# Editing a minibinder against a Thermofilum VapC toxin

The binder covers a mostly helical surface of the target, a type II toxin-antitoxin system VapC family toxin from Thermofilum. Leucines, valines and aromatic side chains make much of this surface hydrophobic, with lysines and arginines adding positive charge.

Target sequence: MSSQLPYREVLVDTYALTYLHSQEVRNLLVLILSKFRIHVSVLSVQEFLSYIYYKLHDYSLLERAAEVLYKLYVVENIDRETALRAAMIAADLVKRNQDFNLVDVFNAAIAVLRNIPILTDDPSRYSGYARYGVTAISVEDFIEEFKATIKA

Starting binder, 94 residues: DDDRLRELARKGILILALKYLIDNLGDDDFDFDFDEFEGLGVDEEIDNISLDSTPEEVREIFDDLADDTDNEDIREFLKEAAEIVILVIEDTRN

In silico complex, binder last:
């Protein structure tokens, strides 16, 4: 039985980013980073940091947290190519009368442009994006599969 | 190979730093001075760690760093950092 996952790069949404830094996972995270390149949009970085700043109200500590995220992850900016892809996806969702939020659209655009799966707490949130080439994986399932690979 | 080990060890320490921030959100008694921590020279000591380092050698390096501060949160952090580095060494050997 193969002990390898079929991909080496993933994009995490805000929920998956938070889960990776939870008490349940953080001791494993360095091992995950040894095997995977983890991408995160600047929009999800902003959402994660907003929660920290809401609790801390300390810019110096906010800046430290941001520095860590930028050193651990590939932070994806919203460049022209991403904006154009997101526009195409959003326009089609409007045509199909499908509700969406902006962060999910940009995560979808980045994932498609990089040809990498999205890790999320709930893959069904991205089910309407499969037609655009999005693959979504439960971050909890990803962690369980990763644990199985390091035991082999 | 030693370069990859050291890169991962530094990332493990960064993960631990963020853990300490998250775990102590809103705790007025938490006194982790990041400027003092950075001044201890942990990053330089990572260059003294190799795939041949034993857990005891790694712990000694971090114990020596801990002796240079009287900040108890930093001392506790350094003890946990040693264990992360030991984990990274074992993973990189495999």

All structures and binding effects here are computed, so treat them as plausible estimates rather than measurements.

The binder's first helix supplies most of the starting contacts, helped by the following loop and helices 2 and 5. Each candidate edits the working design, meaning the best binder so far. Residues belong to the binder unless marked as the target's.

## I to L at position 15, D to E at position 91

I15 in helix 1 rests against target L29, V30 and L72. D91 in helix 5 touches target L31, hydrogen-bonds to target S34 and forms a salt bridge with target K35.

The modelled interaction gets much weaker, and both edits are dropped. L15 adds target L33, but E91 keeps only target L31. Elsewhere, L18 loses target F48 and L87 loses target L31. Even conservative edits change shape and reach, which may upset both the polar contacts and nearby packing.

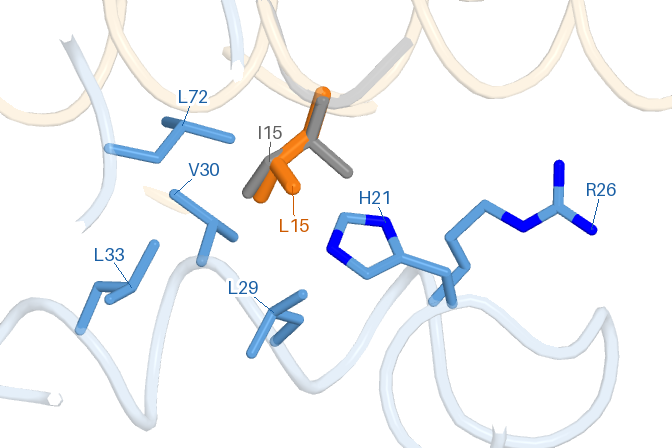
I to L at position 15, with the old side chain gray, the new one orange, and target residues including L29, V30, L33 and L72 blue. Here and below, any dashes link polar atoms that lie close in one sampled model; the text goes by what most predictions agree on, which may be fewer bonds.

## L to D at position 14, D to E at 23, F to D at 34, L to V at 87

In helix 1, L14 touches target V68 and K71, while D23 pairs with target R26. F34 in helix 2 lies against target L61 and R64, and L87 in helix 5 against target L31.

This candidate is a poorer predicted binder and is set aside. E23 adds a hydrogen bond to target Q23. D34 gains a salt bridge to target R64, but D35 and E38 lose theirs, and packing against target L61 and K71 shrinks. The acids probably sacrifice hydrophobic contact for little gain.

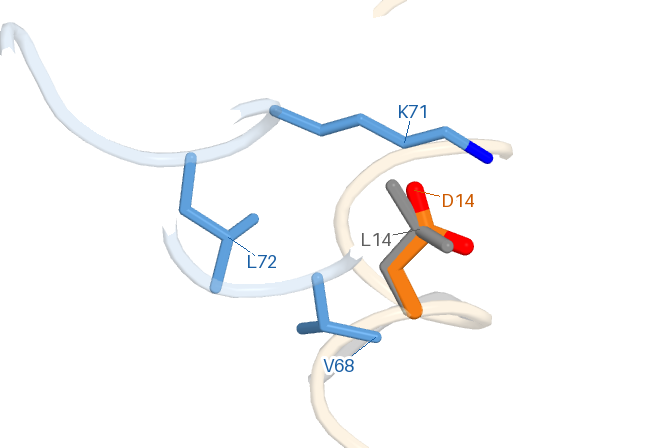
L to D at position 14, beside target V68, K71 and L72.

## A to L at position 9, L to A at 14, L to R at 87, D to F at 91

A9 in helix 1 has no lasting target contact, and L14 meets target V68 and K71. L87 and D91 share target L31, with D91 also bonding to target S34 and K35.

The modelled interaction gets stronger, so all four edits enter the working design. F91 lies against target L31, K35 and I150, and R87 hydrogen-bonds to the backbone of target N27. A14 keeps only target V68, and L9 has no partner. The ring's broad nonpolar face may help, though no edit is tested alone.

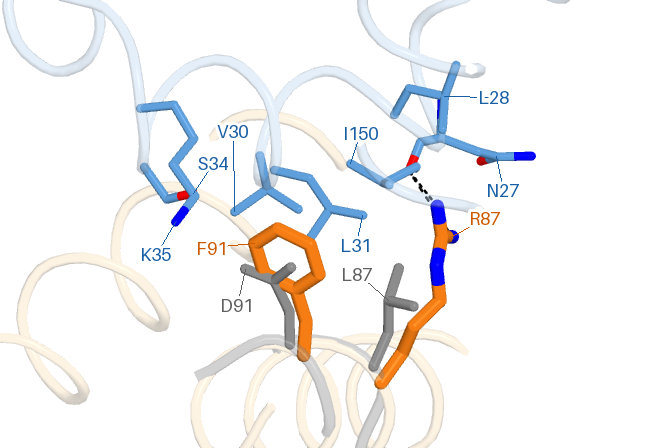
D to F at position 91 and L to R at position 87, near target N27, L31, K35 and I150.

## K to N at position 11, Y to R at position 20

Both sites are in helix 1, where K11 touches target L72 and Y20 makes no consistent contact.

The result is a much poorer predicted binder and is discarded. N11 still meets target L72 and R20 finds no partner, so the contacts do not explain the loss.

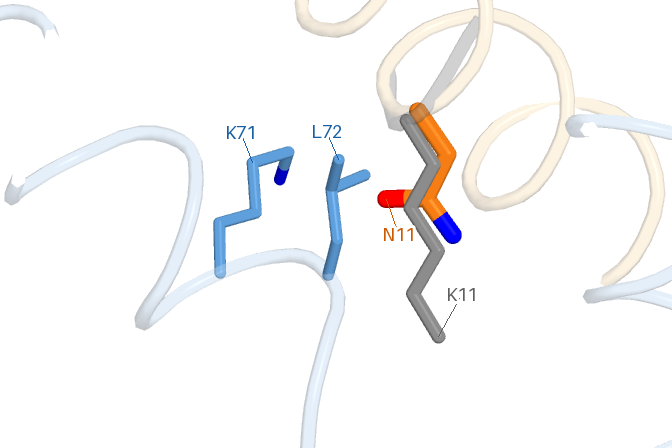
K to N at position 11, with target K71 and L72.

## I to V at position 22, L to A at 25, E to V at 38, F to Y at 91

I22 in helix 1 grazes target H21, F48 and I52, and loop residue L25 covers target K55 and L56. E38 in helix 2 pairs with target R64, while F91 meets target L31, K35 and I150.

The modelled interaction weakens sharply, and nothing is kept. V22 contacts target I52 and Y91 retains the ring's partners, but A25 loses target L56 and V38 cannot form the salt bridge. Those losses are plausible causes.

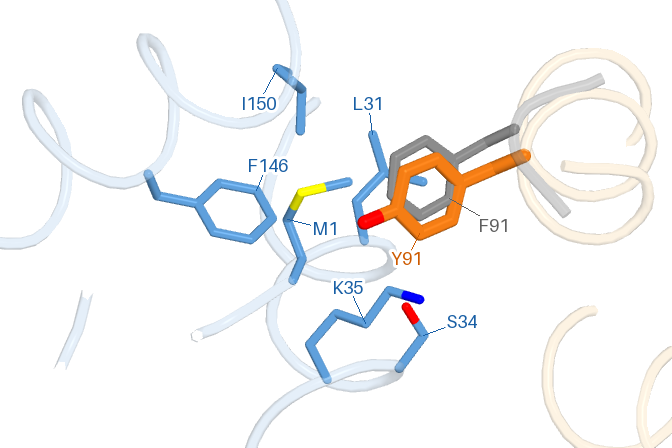
F to Y at position 91, among target L31, K35, F146 and I150.

## L to E at position 8, F to H at position 34

L8 in helix 1 sits against target V30 and S34, and F34 against target L61 and R64.

This is a far poorer predicted binder, so the working design stands. The binder cannot be placed reliably, leaving its new contacts unknown. Making two hydrophobic contact residues polar probably removes useful packing.

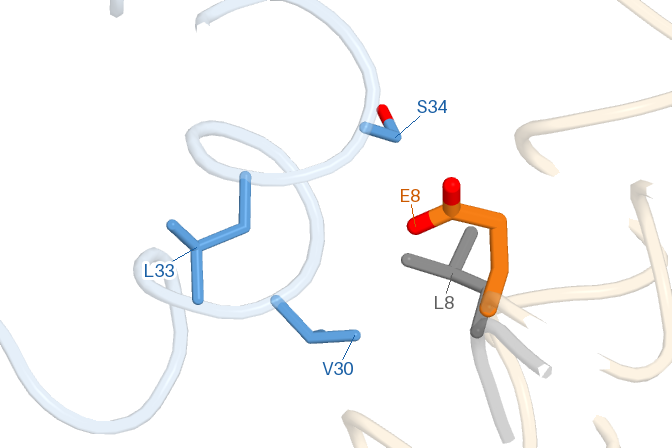
L to E at position 8, with target V30, L33 and S34.

## A to M at position 14, R to V at position 87

A14 touches target V68, and R87 bonds to the backbone of target N27.

The modelled interaction gets weaker, and neither edit stays. M14 adds target K71, but V87 has no regular partner and L21 loses target A65. Valine's side chain cannot hydrogen-bond, a cost that may outweigh methionine's extra reach.

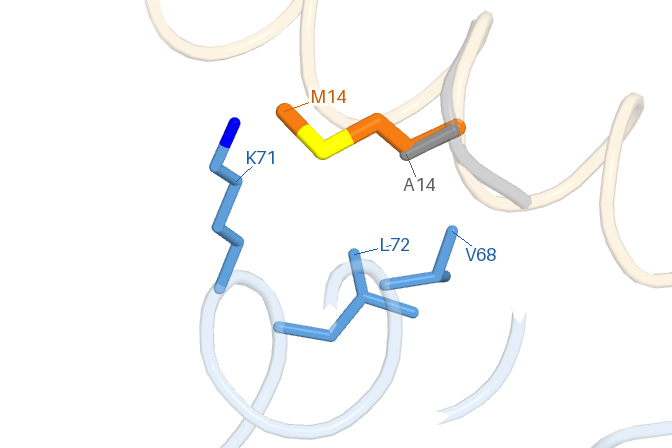
A to M at position 14, beside target V68, K71 and L72.

## R to F at position 10, E to R at 36, R to K at 87, F to E at 91

R10 in helix 1 brushes target K71, while E36 in helix 2 has no stable partner. R87 bonds to target N27, and F91 covers target L31, K35 and I150.

A much poorer predicted binder results, and it is dropped. F10 and R36 make no lasting contact. K87 and E91 touch target L31, and E91 pairs with target K35. Losing target N27 and I150 may matter, but the charge changes elsewhere could contribute too.

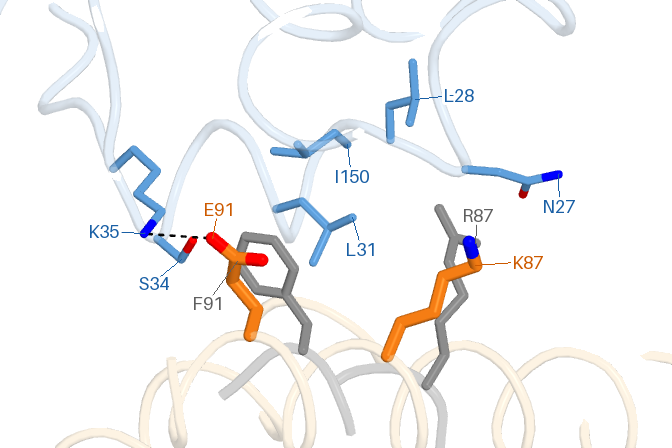
F to E at position 91 and R to K at position 87, near target N27, L31, K35 and I150.

## L to D at position 25, E to F at 38, N to D at 48, F to E at 91

L25 covers target K55 and L56, E38 pairs with target R64, and F91 meets target L31, K35 and I150. N48 in helix 3 has no regular contact.

The modelled interaction becomes far weaker, and the edits are discarded. No dependable binding arrangement emerges. Removing loop packing and a salt bridge together is one possible cause.

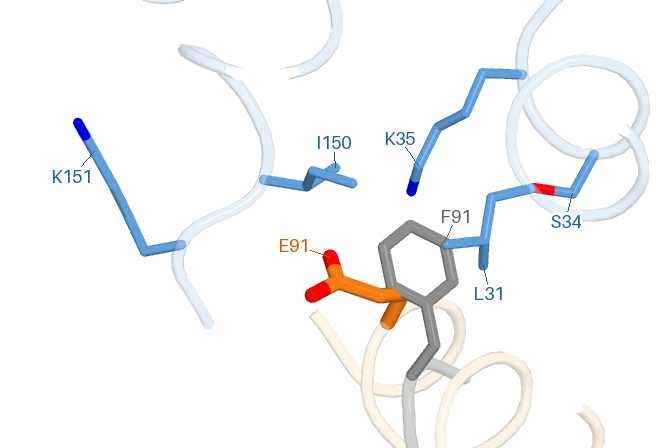
F to E at position 91, with target L31, S34, K35 and I150.

## L to T at position 18, D to T at 23, F to Y at 34, R to F at 87

L18 in helix 1 nestles among target H21, F48, A65 and V68. D23 pairs with target R26, F34 touches target L61 and R64, and R87 bonds to target N27.

The candidate is a much poorer predicted binder and goes no further. Its placement is too uncertain to read contacts from. Threonine, small and uncharged, probably replaces neither leucine's bulk nor aspartate's attraction to arginine.

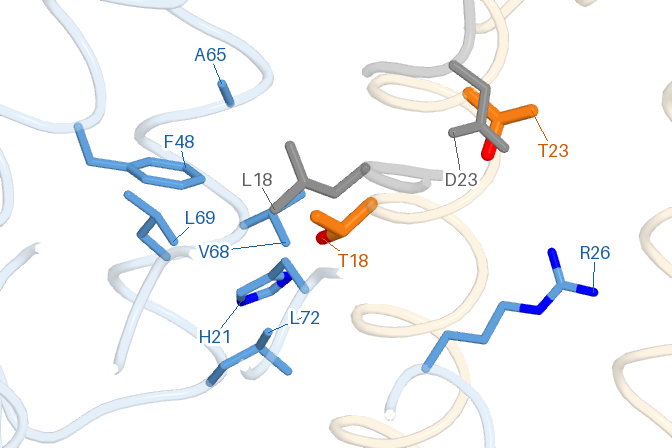
L to T at position 18 and D to T at position 23, with target H21, R26, F48, A65 and V68.

## L to M at position 21, I to L at position 22

Late in helix 1, L21 touches target L56, L61 and A65, while I22 skims target H21, F48 and I52.

The modelled interaction is essentially unchanged, so the working design stays. M21 meets target L61, R64 and A65, and L22 settles against target F48 and I52. This patch seems to tolerate hydrophobic residues of similar size.

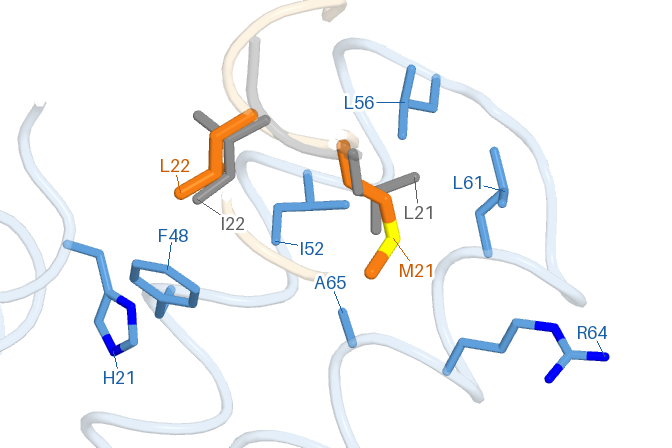
L to M at position 21 and I to L at position 22, among target F48, I52, L61, R64 and A65.

## A to V at position 14, K to A at 19, F to Q at 37, R to P at 87

A14 touches target V68, K19 in helix 1 lies against the similarly charged target R26, and R87 bonds to target N27. F37 in helix 2 has no consistent target partner.

The modelled interaction is much weaker, and all four edits are rejected. V14 adds target L72 and A19 still meets target R26, but Q37 and P87 have no partners. Proline may distort helix 5, masking any relief of charge repulsion.

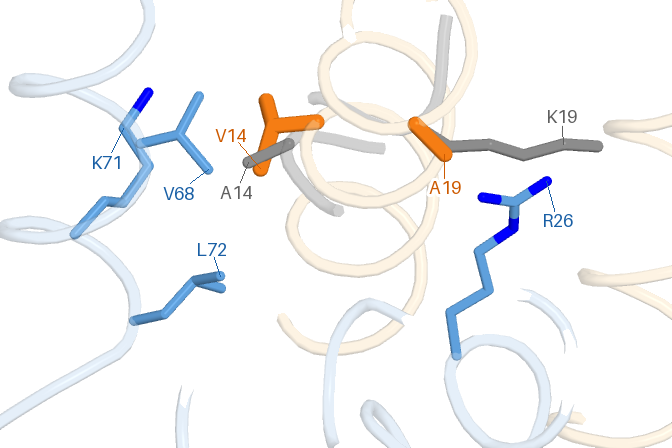
A to V at position 14 and K to A at position 19, with target R26, V68, K71 and L72.

## K to N at position 11, K to F at position 19

K11 touches target L72, and K19 holds its positive charge close to target R26.

This candidate is a better predicted binder and becomes the working design. F19 fits among target H21, R26, F48 and I52, and N11 touches target K71 and L72. The binder shifts: I15 trades target L29 and V30 for target H21 and V68, L16 reaches target R26, and A14 leaves target V68.

Replacing a repelling charge with an aromatic ring is the likeliest benefit, since N11 also appears in an earlier, much poorer predicted binder. Still, F19 is never tested alone.

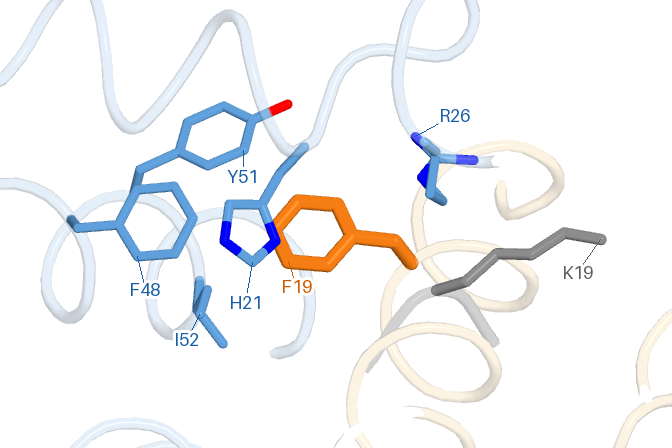
K to F at position 19, among target H21, R26, F48, Y51 and I52.

## N to D at position 11, I to E at 15, I to L at 22, E to F at 38

N11 touches target K71 and L72, and I15 meets target H21, V68 and L72. I22 now rests on target I52, K55 and L56, while E38 pairs with target R64.

The modelled interaction weakens greatly, and nothing carries forward. D11 loses target L72, L22 loses target K55, and F38 touches target R64 without a salt bridge. E15 hydrogen-bonds to target H21, but that probably does not repay placing a charge against target V68 and L72.

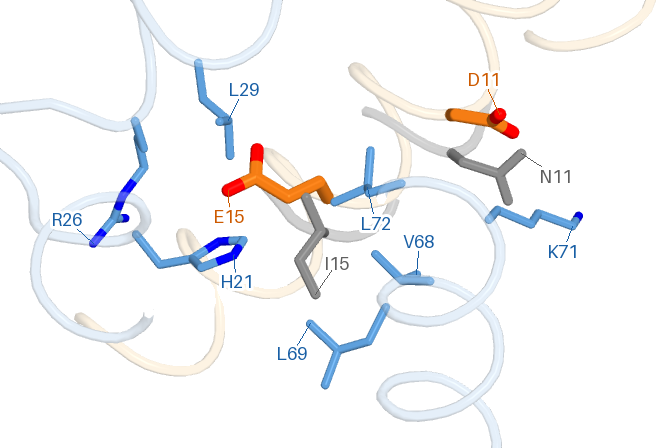
I to E at position 15 and N to D at position 11, near target H21, V68, K71 and L72.

## N to R at position 24, F to E at position 91

N24 ends helix 1 without a lasting contact. F91 now lies against target L31, K35, F146 and I150.

The candidate is about as good a predicted binder as the working design, which is retained. R24 finds no partner, and R87 loses its current contact with target L31. E91 touches target L31 and I150, and its backbone hydrogen-bonds to target K35. The ring therefore seems dispensable in this setting.

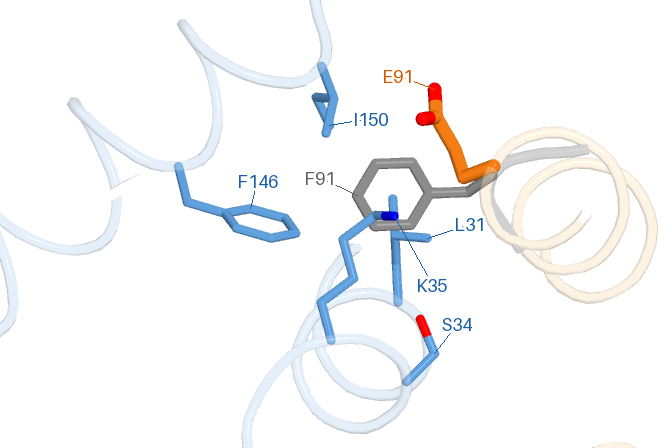
F to E at position 91, beside target L31, K35, F146 and I150.

## The resulting design and what the target wants

The best design overall: DDDRLRELLRNGIAILALFYLIDNLGDDDFDFDFDEFEGLGVDEEIDNISLDSTPEEVREIFDDLADDTDNEDIREFLKEAAEIVIRVIEFTRN

It is a far better predicted binder than the start, with a confidently modelled interface. Its new residues are L9, N11, A14, F19, R87 and F91.

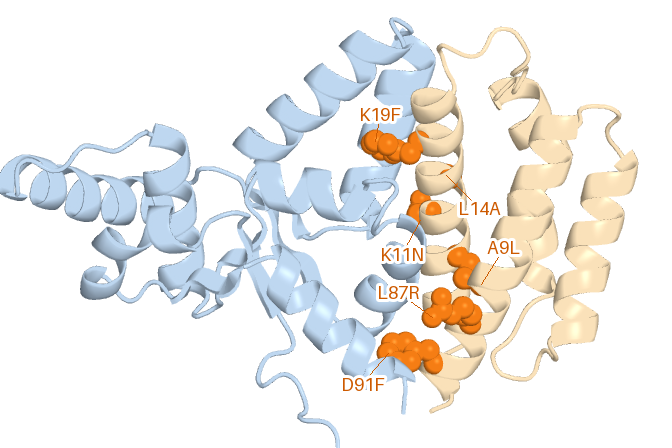
The final complex, with the target pale blue, the binder pale orange and side chains that differ from the start as orange spheres.

The predictions favor a hydrophobic face along helix 1 and its loop. L8 covers target V30 and L33, I15 covers target V68 and L72, and L18 covers target L61 and A65. L21, I22 and L25 gather around target L56. At position 19, they favor an aromatic ring reaching target F48 and I52 over a positive charge beside target R26.

Acids appear most useful facing the target's arginines, with D23 at target R26, and E38 and D43 at target R64. F34 adds packing against target L61. In helix 5, I84, R87, V88 and F91 cover target V30 and L31, though position 91 can apparently accept glutamate in the final setting.

The predictions disfavor candidates with polar residues at positions 8, 15 or 18, a small or charged residue at 25, no acid at 38, or proline at 87. Because every candidate combines edits, each of these preferences remains an inference.